Side-chain substitutions in a minibinder against a LURP-one-related protein

The target is a LURP-one-related family protein from Dubosiella newyorkensis.

Target sequence: MQILYIAQKMFSLFGKFDVKNQNGNLAYRVIGKPSLTKTLKIENAKGKPIGSIHKKMIALLPTFEMFEDGKKIGEIRKEVSLFRPKLSVSYEGWKVEGDFFNWNYVVKNDKGQTIAKIDKELWHMTDHYAIHYEDDQDSLVLLMIVLAIDAIREEESAVTTNAANASSNNQ

Starting minibinder: MKKPATLEQKRAQNYVLLKAIVKALLKYGLEKDNEKYKEIGDKAFEKAVKENPNATLEEVKEIAKKLAKEIKKEIEQ

The two are predicted to dock like this:
């Protein structure tokens, strides 16, 4: 069982934060801020660029494309829903299930096997998002999925505010 | 400087508004938590969004009222 920790407050100012593993060692560095830029860049522990996520320009609902070594490997898209929050994943038949808005969800492969669980944890006396997974080969893609989901959550908050303002002003 | 919402932004805003109004109408009328209710509501809502991609603010309000009535009727059967 392996874990990646993302501090909840790392998205605050300049869009640069560390992702640490279960041993407290640097696993990845993330550069960018979804609300300010359309791209998050991901470096490994040695500072090598290895991945990115990029906001898709033409979409009804928030959509983020995932890149590994410059090649698009998939995307995460918010789906239309009234009651049950839905996301679609376009990568290897993977699916996200659960309450992604409250940080309590799983990622399943195309065989229905749970390959990761995401929750909120108290780690070193502060709130962190934790990605629990088994296969080292999935580490980068899982991180990109979680970052894209968080970016989708931020965009929904901004859209809700704008819609409320438009309705209130009736202008 | 002019900063009008793009067409994409207006569609997203109308989607969020439609969702909020329908949920409010259903919440005050029905306080049930079951999976069949959620399935019926999600299905009807998805259809309404697909059929009304360019709805105006007034149209969104009317669509929400009609949709909430439809969902309530189907649940009460």
């Amino acid at each position: 069982m392996q874990i990646l920790y993302i501090a909840q407050k790392m998205f605050s100012l300049f869009g640069k934060f560390d992702v640490k593993n279960q041993n407290g060692n640097l696993a990845y560095r993330v550069i960018g801020k979804p609300s300010l830029t359309k791209t998050l860049k991901i470096e490994n522990a040695k500072g090598k660029p290895i991945g990115s996520i990029h906001k898709k320009m033409i979409a009804l609902l928030p959509t983020f494309e995932m890149f590994e070594d410059g090649k698009k490997i998939g995307e995460i898209r918010k789906e239309v829903s009234l009651f049950r929050p839905k996301l679609s994943v376009s990568y290897e038949g993977w699916k996200v299930e659960g309450d992604f808005f409250n940080w309590n969800y799983v990622v399943k492969n195309d065989k229905g096997q749970t390959i990761a669980k995401i929750d909120k944890e108290l780690w070193h006396m502060t709130d962190h998002y934790a990605i629990h997974y088994e296969d080292d080969q999935d580490s980068l893609v899982l991180l990109m999925i979680v970052l894209a989901i968080d970016a989708i959550r931020e965009e929904e908050s901004a859209v809700t505010t704008n819609a409320a303002n438009a309705s209130s002003n009736n202008q | 400087m002019k900063k009008p919402a793009t067409l994409e932004q207006k569609r997203a805003q109308n989607y969020v508004l439609l969702k909020a109004i329908v949920k409010a109408l259903l919440k005050y009328g029905l306080e049930k938590d079951n999976e069949k209710y959620k399935e019926i509501g999600d299905k009807a809502f998805e259809k309404a969004v697909k059929e009304n991609p360019n709805a105006t603010l007034e149209e969104v309000k009317e669509i929400a009222k009609k949709l909430a009535k439809e969902i309530k009727k189907e649940i009460e059967q």

All structures and effects on binding described here are computational predictions, not laboratory measurements.

The first variant, Val16→Tyr, replaces a valine in binder helix 1 that rests against target Val159 and Thr160. With this substitution, binding is predicted to improve. The tyrosine keeps Val159, reaches target Leu61 and Glu156, and hydrogen-bonds to the glutamate. Its ring and hydroxyl probably suit this partly nonpolar, partly charged patch. The variant becomes the running best.

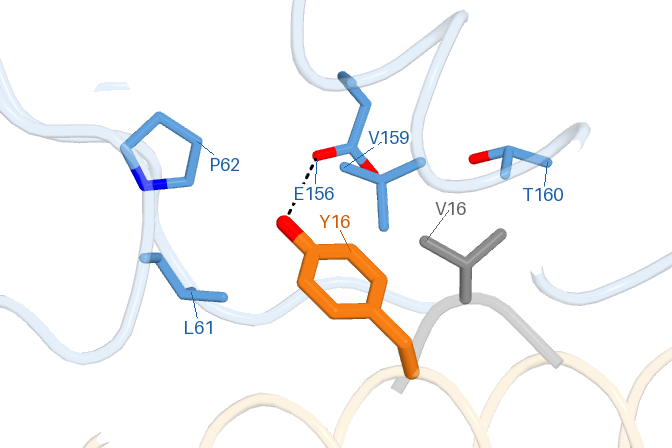
Val16→Tyr, with the old side chain in gray, the new one in orange, and target Leu61, Pro62, Glu156, Val159 and Thr160 in blue. These views use one predicted model apiece and draw its polar contacts as dashes; the text goes by what most predictions agree on, which may be fewer bonds.

Lys19→Gln alters a helix 1 lysine that lies against target Leu82, hydrogen-bonds to the Ser81 backbone and forms a salt bridge with Glu156, close to the like charge of Lys78. Predicted affinity roughly matches the running best, which is retained. Glutamine preserves the backbone bond and the Leu82 contact, while binder Leu17 gains target Ser167. Relief of the repulsion may offset the lost salt bridge.

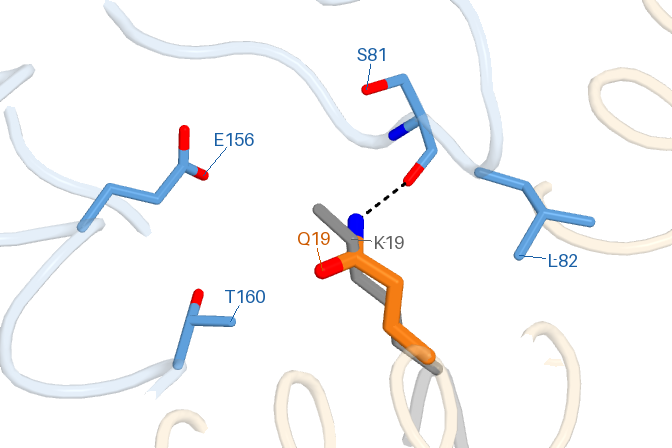
Lys19→Gln with target Ser81, Leu82, Glu156 and Thr160.

Ala12→Ser changes a helix 1 alanine that only grazes target Leu60. In the prediction, the variant outperforms the running best and replaces it. Serine hydrogen-bonds to the Leu60 backbone, and binder Leu17 settles against target Ala166 and Ser167. The hydroxyl plausibly anchors the helix while adding little bulk.

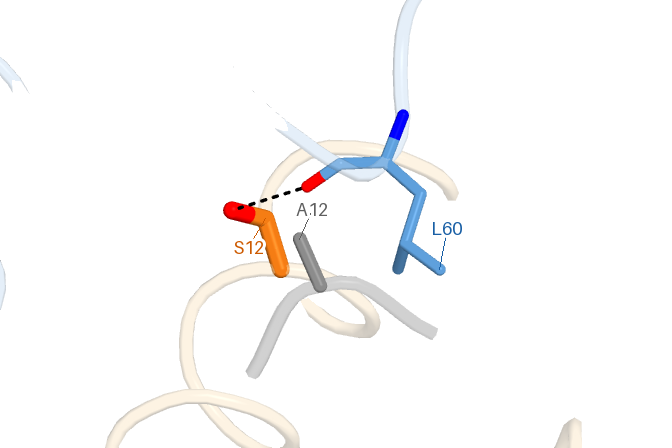
Ala12→Ser with target Leu60.

Lys61→His lies in helix 3, where the lysine brushes target Asn170. The modelled interaction is about as strong as that of the running best, so lysine stays. Histidine makes no lasting contact with the target, suggesting a peripheral position.

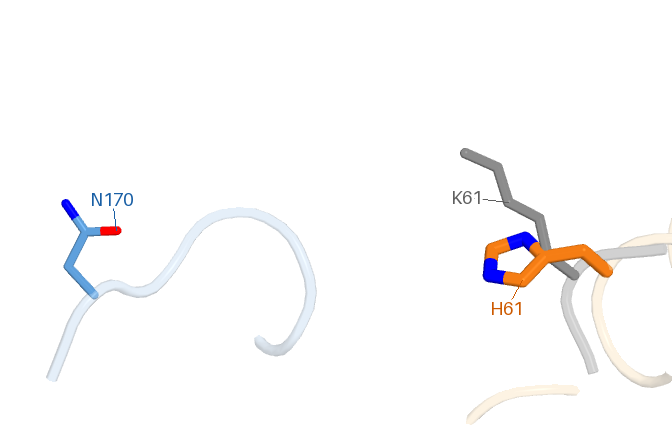
Lys61→His with target Asn170.

Phe45→Ser replaces a helix 2 ring that lies against target Val80, Ser81 and Leu82. The variant is expected to fall far short of the running best and is discarded. No reliable bound arrangement emerges, probably because a small polar side chain cannot support this largely nonpolar stretch of target loop.

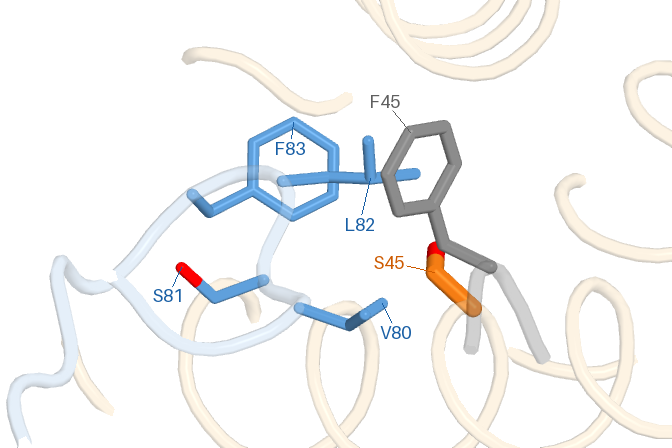
Phe45→Ser with target Val80, Ser81, Leu82 and Phe83.

Glu8→Arg/Tyr15→Leu/Leu17→Trp/Asp42→Gln spans helices 1 and 2. Glu8 skims target residues 58 to 60, Tyr15 contacts target Leu61 and Val80 and bonds to the Ser81 backbone, and Leu17 meets target Ala166 and Ser167. Asp42 hydrogen-bonds to the target backbone from Leu82 to Arg84 and pairs with the arginine's charge. If these substitutions are introduced, predicted binding weakens greatly, and none is kept. The binder cannot be placed with confidence. Disrupted backbone bonds could be responsible, but no single substitution can be blamed.

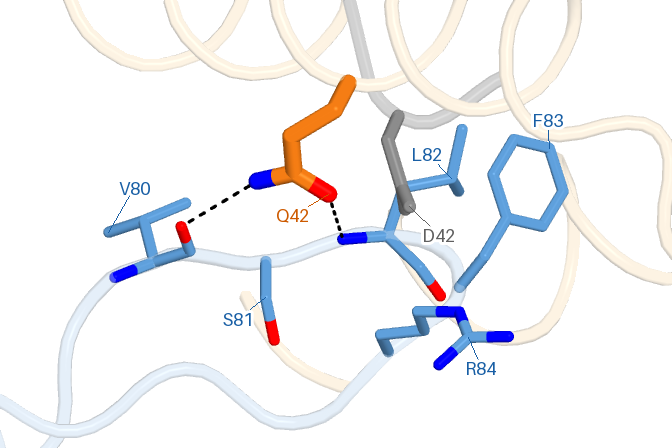
Asp42→Gln with target Val80 through Arg84.

Leu26→Tyr alters a helix 1 leucine in light contact with target Leu82 and Phe83. Computed affinity decreases, and leucine is retained. The tyrosine leans on Phe83, but binder Glu35 loses its salt bridge to target Arg84, so the larger ring may shift how the loop sits.

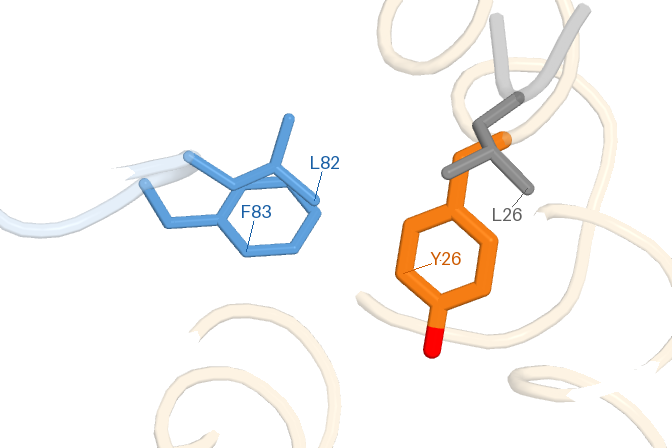
Leu26→Tyr with target Leu82 and Phe83.

Lys19→Leu returns to the lysine that engages target Ser81, Leu82 and Glu156. The variant underperforms the running best in the prediction and is set aside. Leucine keeps only Leu82, and binder Leu17 loses target Ala166. Since uncharged glutamine is tolerated here, the missing bond to the Ser81 backbone is a likelier cause than the missing charge.

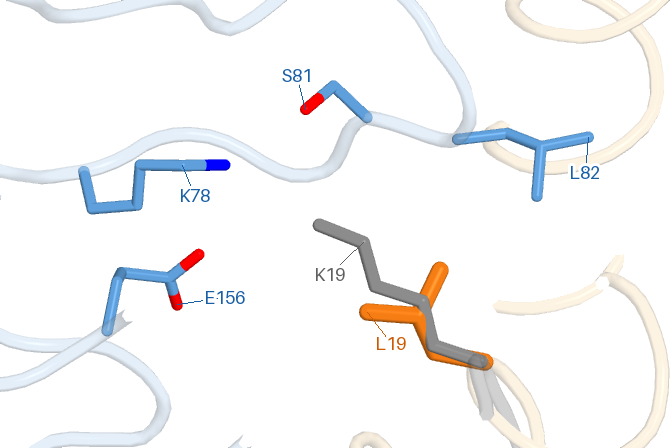
Lys19→Leu with target Lys78, Ser81, Leu82 and Glu156.

Leu26→Gln puts an amide in place of the leucine bordering target Leu82 and Phe83. Carrying it, the binder forms a far weaker modelled interaction, and the running best stands. No dependable placement is found. The leucine's light contacts do not explain so large a loss, though its nonpolar character may help enclose the loop or stabilize the binder's fold.

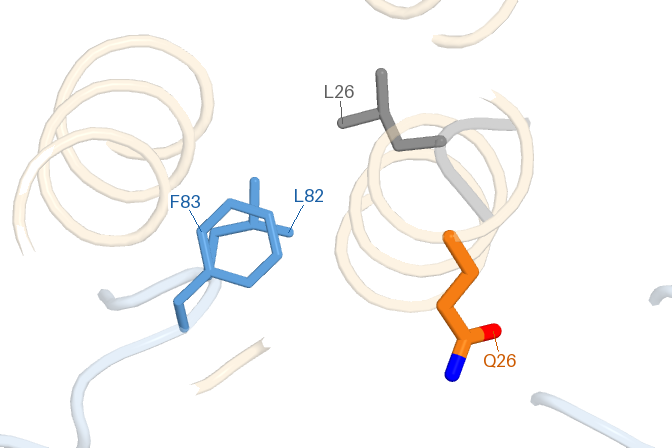
Leu26→Gln, laid onto the earlier design's pose, with target Leu82 and Phe83.

Leu17→Ile/Leu26→Phe/Glu35→His/Glu39→Asn changes the leucines beside target Ala166 and Ser167 and beside Leu82 and Phe83, respectively. In helix 2, Glu35 forms a salt bridge with target Arg84, which Glu39 only grazes. The variant is expected to bind far less well than the running best and is dropped. Ile17 shifts to target Ala163, which binder Ala20 loses, and Asn39 hydrogen-bonds to Arg84. Phe26 and His35 hold no stable contact. The lost salt bridge may contribute, but the effects cannot be separated.

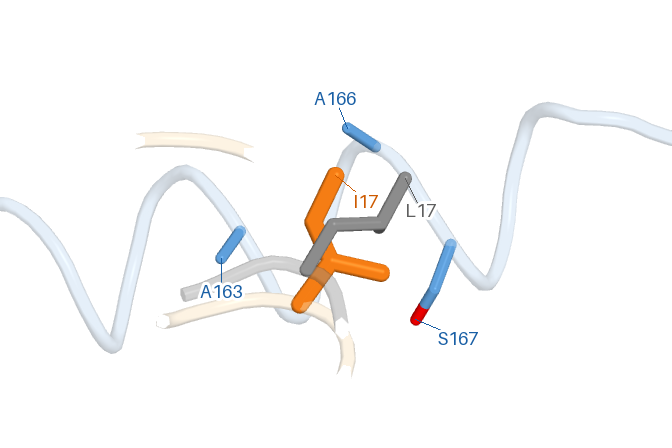
Leu17→Ile with target Ala163, Ala166 and Ser167.

Lys38→Ala shortens a helix 2 side chain lying against target Phe83 and Arg84. With alanine introduced, predicted binding stays about the same, and the running best is unchanged. Alanine touches the same residues, which suggests that the lysine's charged tip adds little.

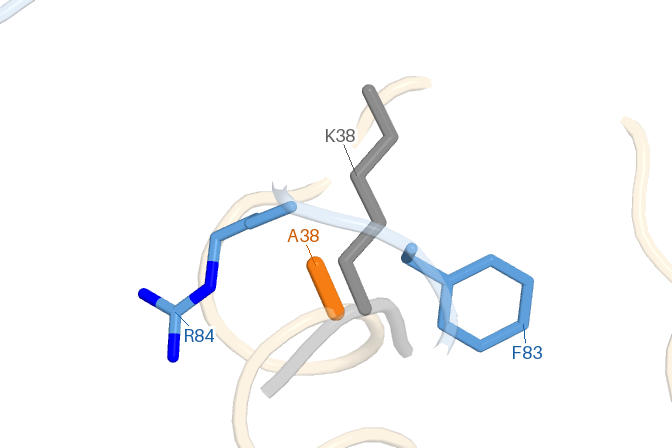
Lys38→Ala with target Phe83 and Arg84.

Leu17→Val/Ile21→Glu/Phe45→Tyr/Val49→Ala involves both interface helices. Leu17 and Ile21 meet the target around Ser167, Phe45 covers target Val80 to Leu82, and Val49 also touches Val80. Predicted affinity drops sharply, and the set is rejected. The complex is too uncertain for new contacts to be read. Each substitution shrinks a nonpolar side chain or adds polarity, so poorer hydrophobic packing is a plausible shared cause.

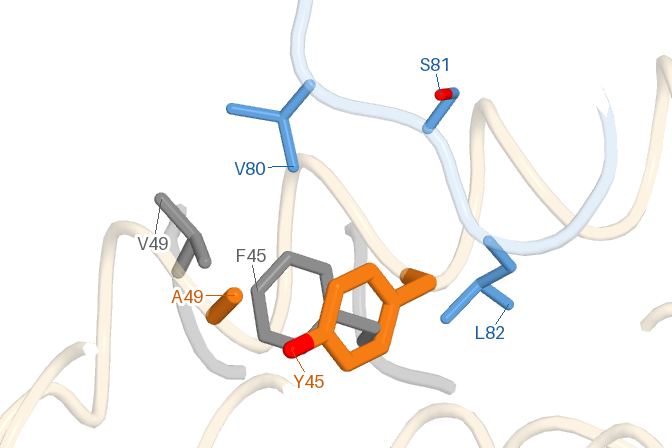
Phe45→Tyr/Val49→Ala with target Val80, Ser81 and Leu82.

Glu46→Asp shortens a helix 2 residue that rests on target Val80. The variant is computed to underperform the running best by a wide margin and is not kept. Aspartate forms a salt bridge with target Lys86, while binder Ser12 and Tyr15 lose their bonds to the target backbone and Tyr15 leaves Leu61. The binder appears to shift, perhaps because aspartate offers Val80 less nonpolar surface.

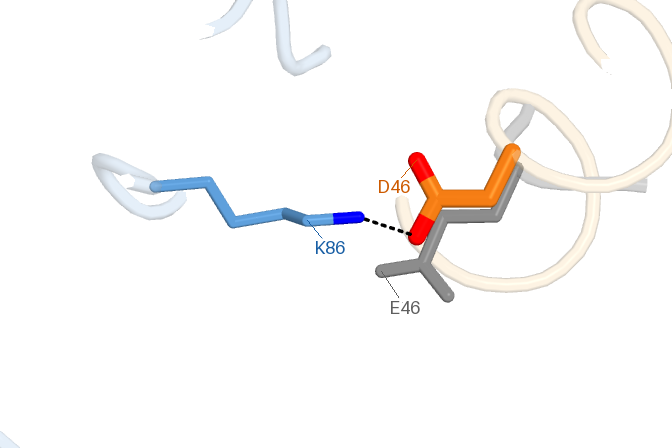
Glu46→Asp, with the old binder laid onto the new pose, beside target Lys86.

Tyr15→Phe removes the hydroxyl from the helix 1 residue that contacts target Leu61 and Val80 and bonds to the Ser81 backbone. The modelled interaction is much weaker than that of the running best, so tyrosine stays. The ring now meets target Leu60, binder Lys19 also loses its Ser81 bond, and binder Leu17 and Ala20 lose target Ala166 and Ala163. The hydroxyl probably holds helix 1 in register.

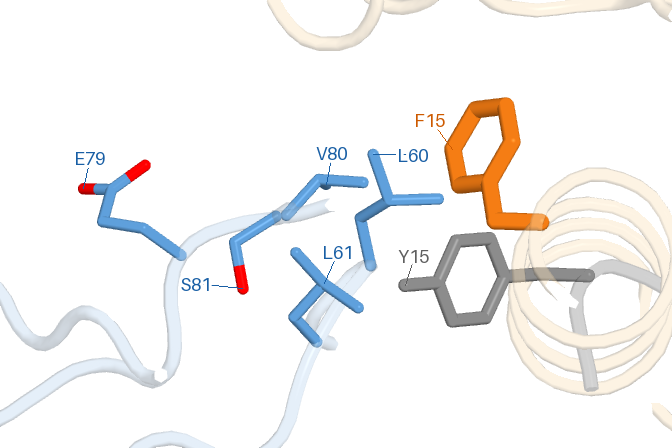
Tyr15→Phe with target Leu60, Leu61, Glu79, Val80 and Ser81.

Glu39→Met replaces the helix 2 glutamate at the fringe of target Arg84. The variant is expected to bind about as well as the running best, which remains in place. Methionine likewise only grazes Arg84, and target Phe83 trades contact with binder Leu30 for Leu26. Position 39 seems to contribute little.

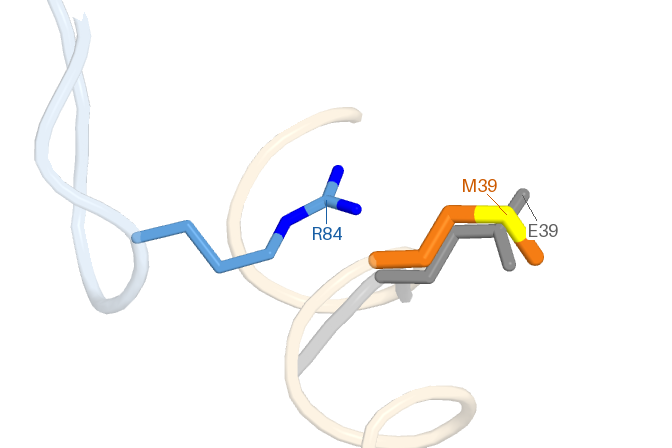
Glu39→Met with target Arg84.

Lys38→Ile/Asp42→Glu/Glu46→Tyr/Leu57→Lys centers on helix 2. Lys38 lies against target Phe83 and Arg84, Asp42 bonds to the target backbone from Leu82 to Arg84, and Glu46 touches target Val80. Leu57, in helix 3, has no persistent target contact. The variant outperforms the running best in the prediction and takes its place. Ile38 and Tyr46 keep their predecessors' partners, and Lys57 stays off the interface. Glu42 retains the backbone bonds and lies against Ser81 and Leu82, without aspartate's salt bridge to Arg84, while binder Leu26 gains Phe83. Closer packing around the loop may explain the gain, but no substitution can be credited alone.

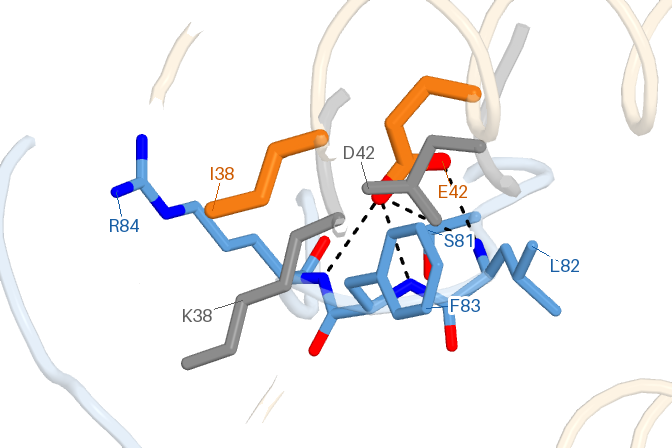
Lys38→Ile/Asp42→Glu with target Ser81, Leu82, Phe83 and Arg84.

Ser12→Ala/Lys19→Ala/Ile38→Asp/Gly41→Ala changes the serine bonded to target Leu60, the lysine engaging target Ser81, Leu82 and Glu156, the isoleucine on target Phe83 and Arg84, and a helix 2 glycine bordering Leu82 and Phe83. With these introduced, binding is predicted to weaken greatly, and the set is discarded. The new residues make only glancing contacts, and binder Leu17, Leu26 and Glu35 lose target Ser167, Phe83 and Arg84, respectively. Lost hydrogen bonds and looser packing probably act together.

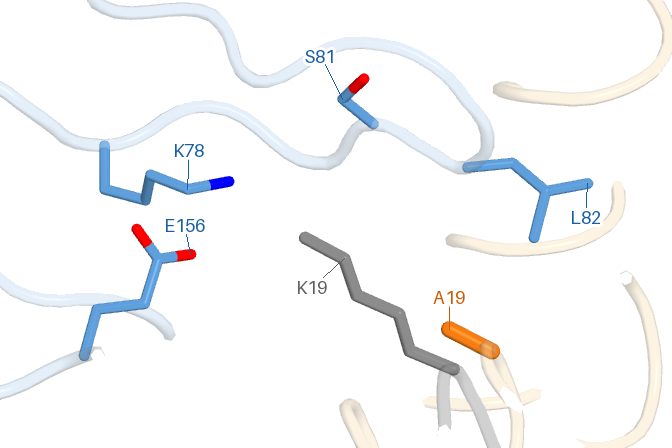
Lys19→Ala with target Lys78, Ser81, Leu82 and Glu156.

The best design overall carries Ala12→Ser/Val16→Tyr/Lys38→Ile/Asp42→Glu/Glu46→Tyr/Leu57→Lys. It is predicted to bind far better than the starting design, and its interface is modelled with confidence.

Final sequence: MKKPATLEQKRSQNYYLLKAIVKALLKYGLEKDNEKYIEIGEKAFYKAVKENPNATKEEVKEIAKKLAKEIKKEIEQ

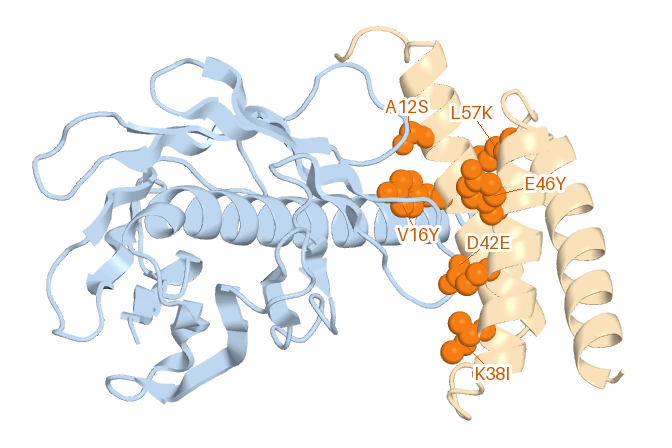
The final complex, with the target in pale blue, the binder in pale orange, and side chains that differ from the start as orange spheres.

The predictions favor a binder that surrounds the target loop from Val80 to Arg84 with nonpolar surface while hydrogen-bonding to its backbone. On the binder, the packing comes from Phe45 and Leu26, accompanied by Val49 and a side chain at 46 long enough to reach Val80. The backbone bonds come from Tyr15, a long donor such as lysine or glutamine at 19, and a carboxylate at 42. Ser12 and Tyr16 add favorable hydrogen bonds to target Leu60 and Glu156, and Glu35 pairs with target Arg84.

Binder positions 38, 39 and 61 tolerate the single substitutions tried. The predictions disfavor removing the Tyr15 hydroxyl, placing leucine at 19 or serine at 45, shortening residue 46 to aspartate, and making residue 26 polar or bulkier. A new contact appears to help only when the established hold on the loop survives.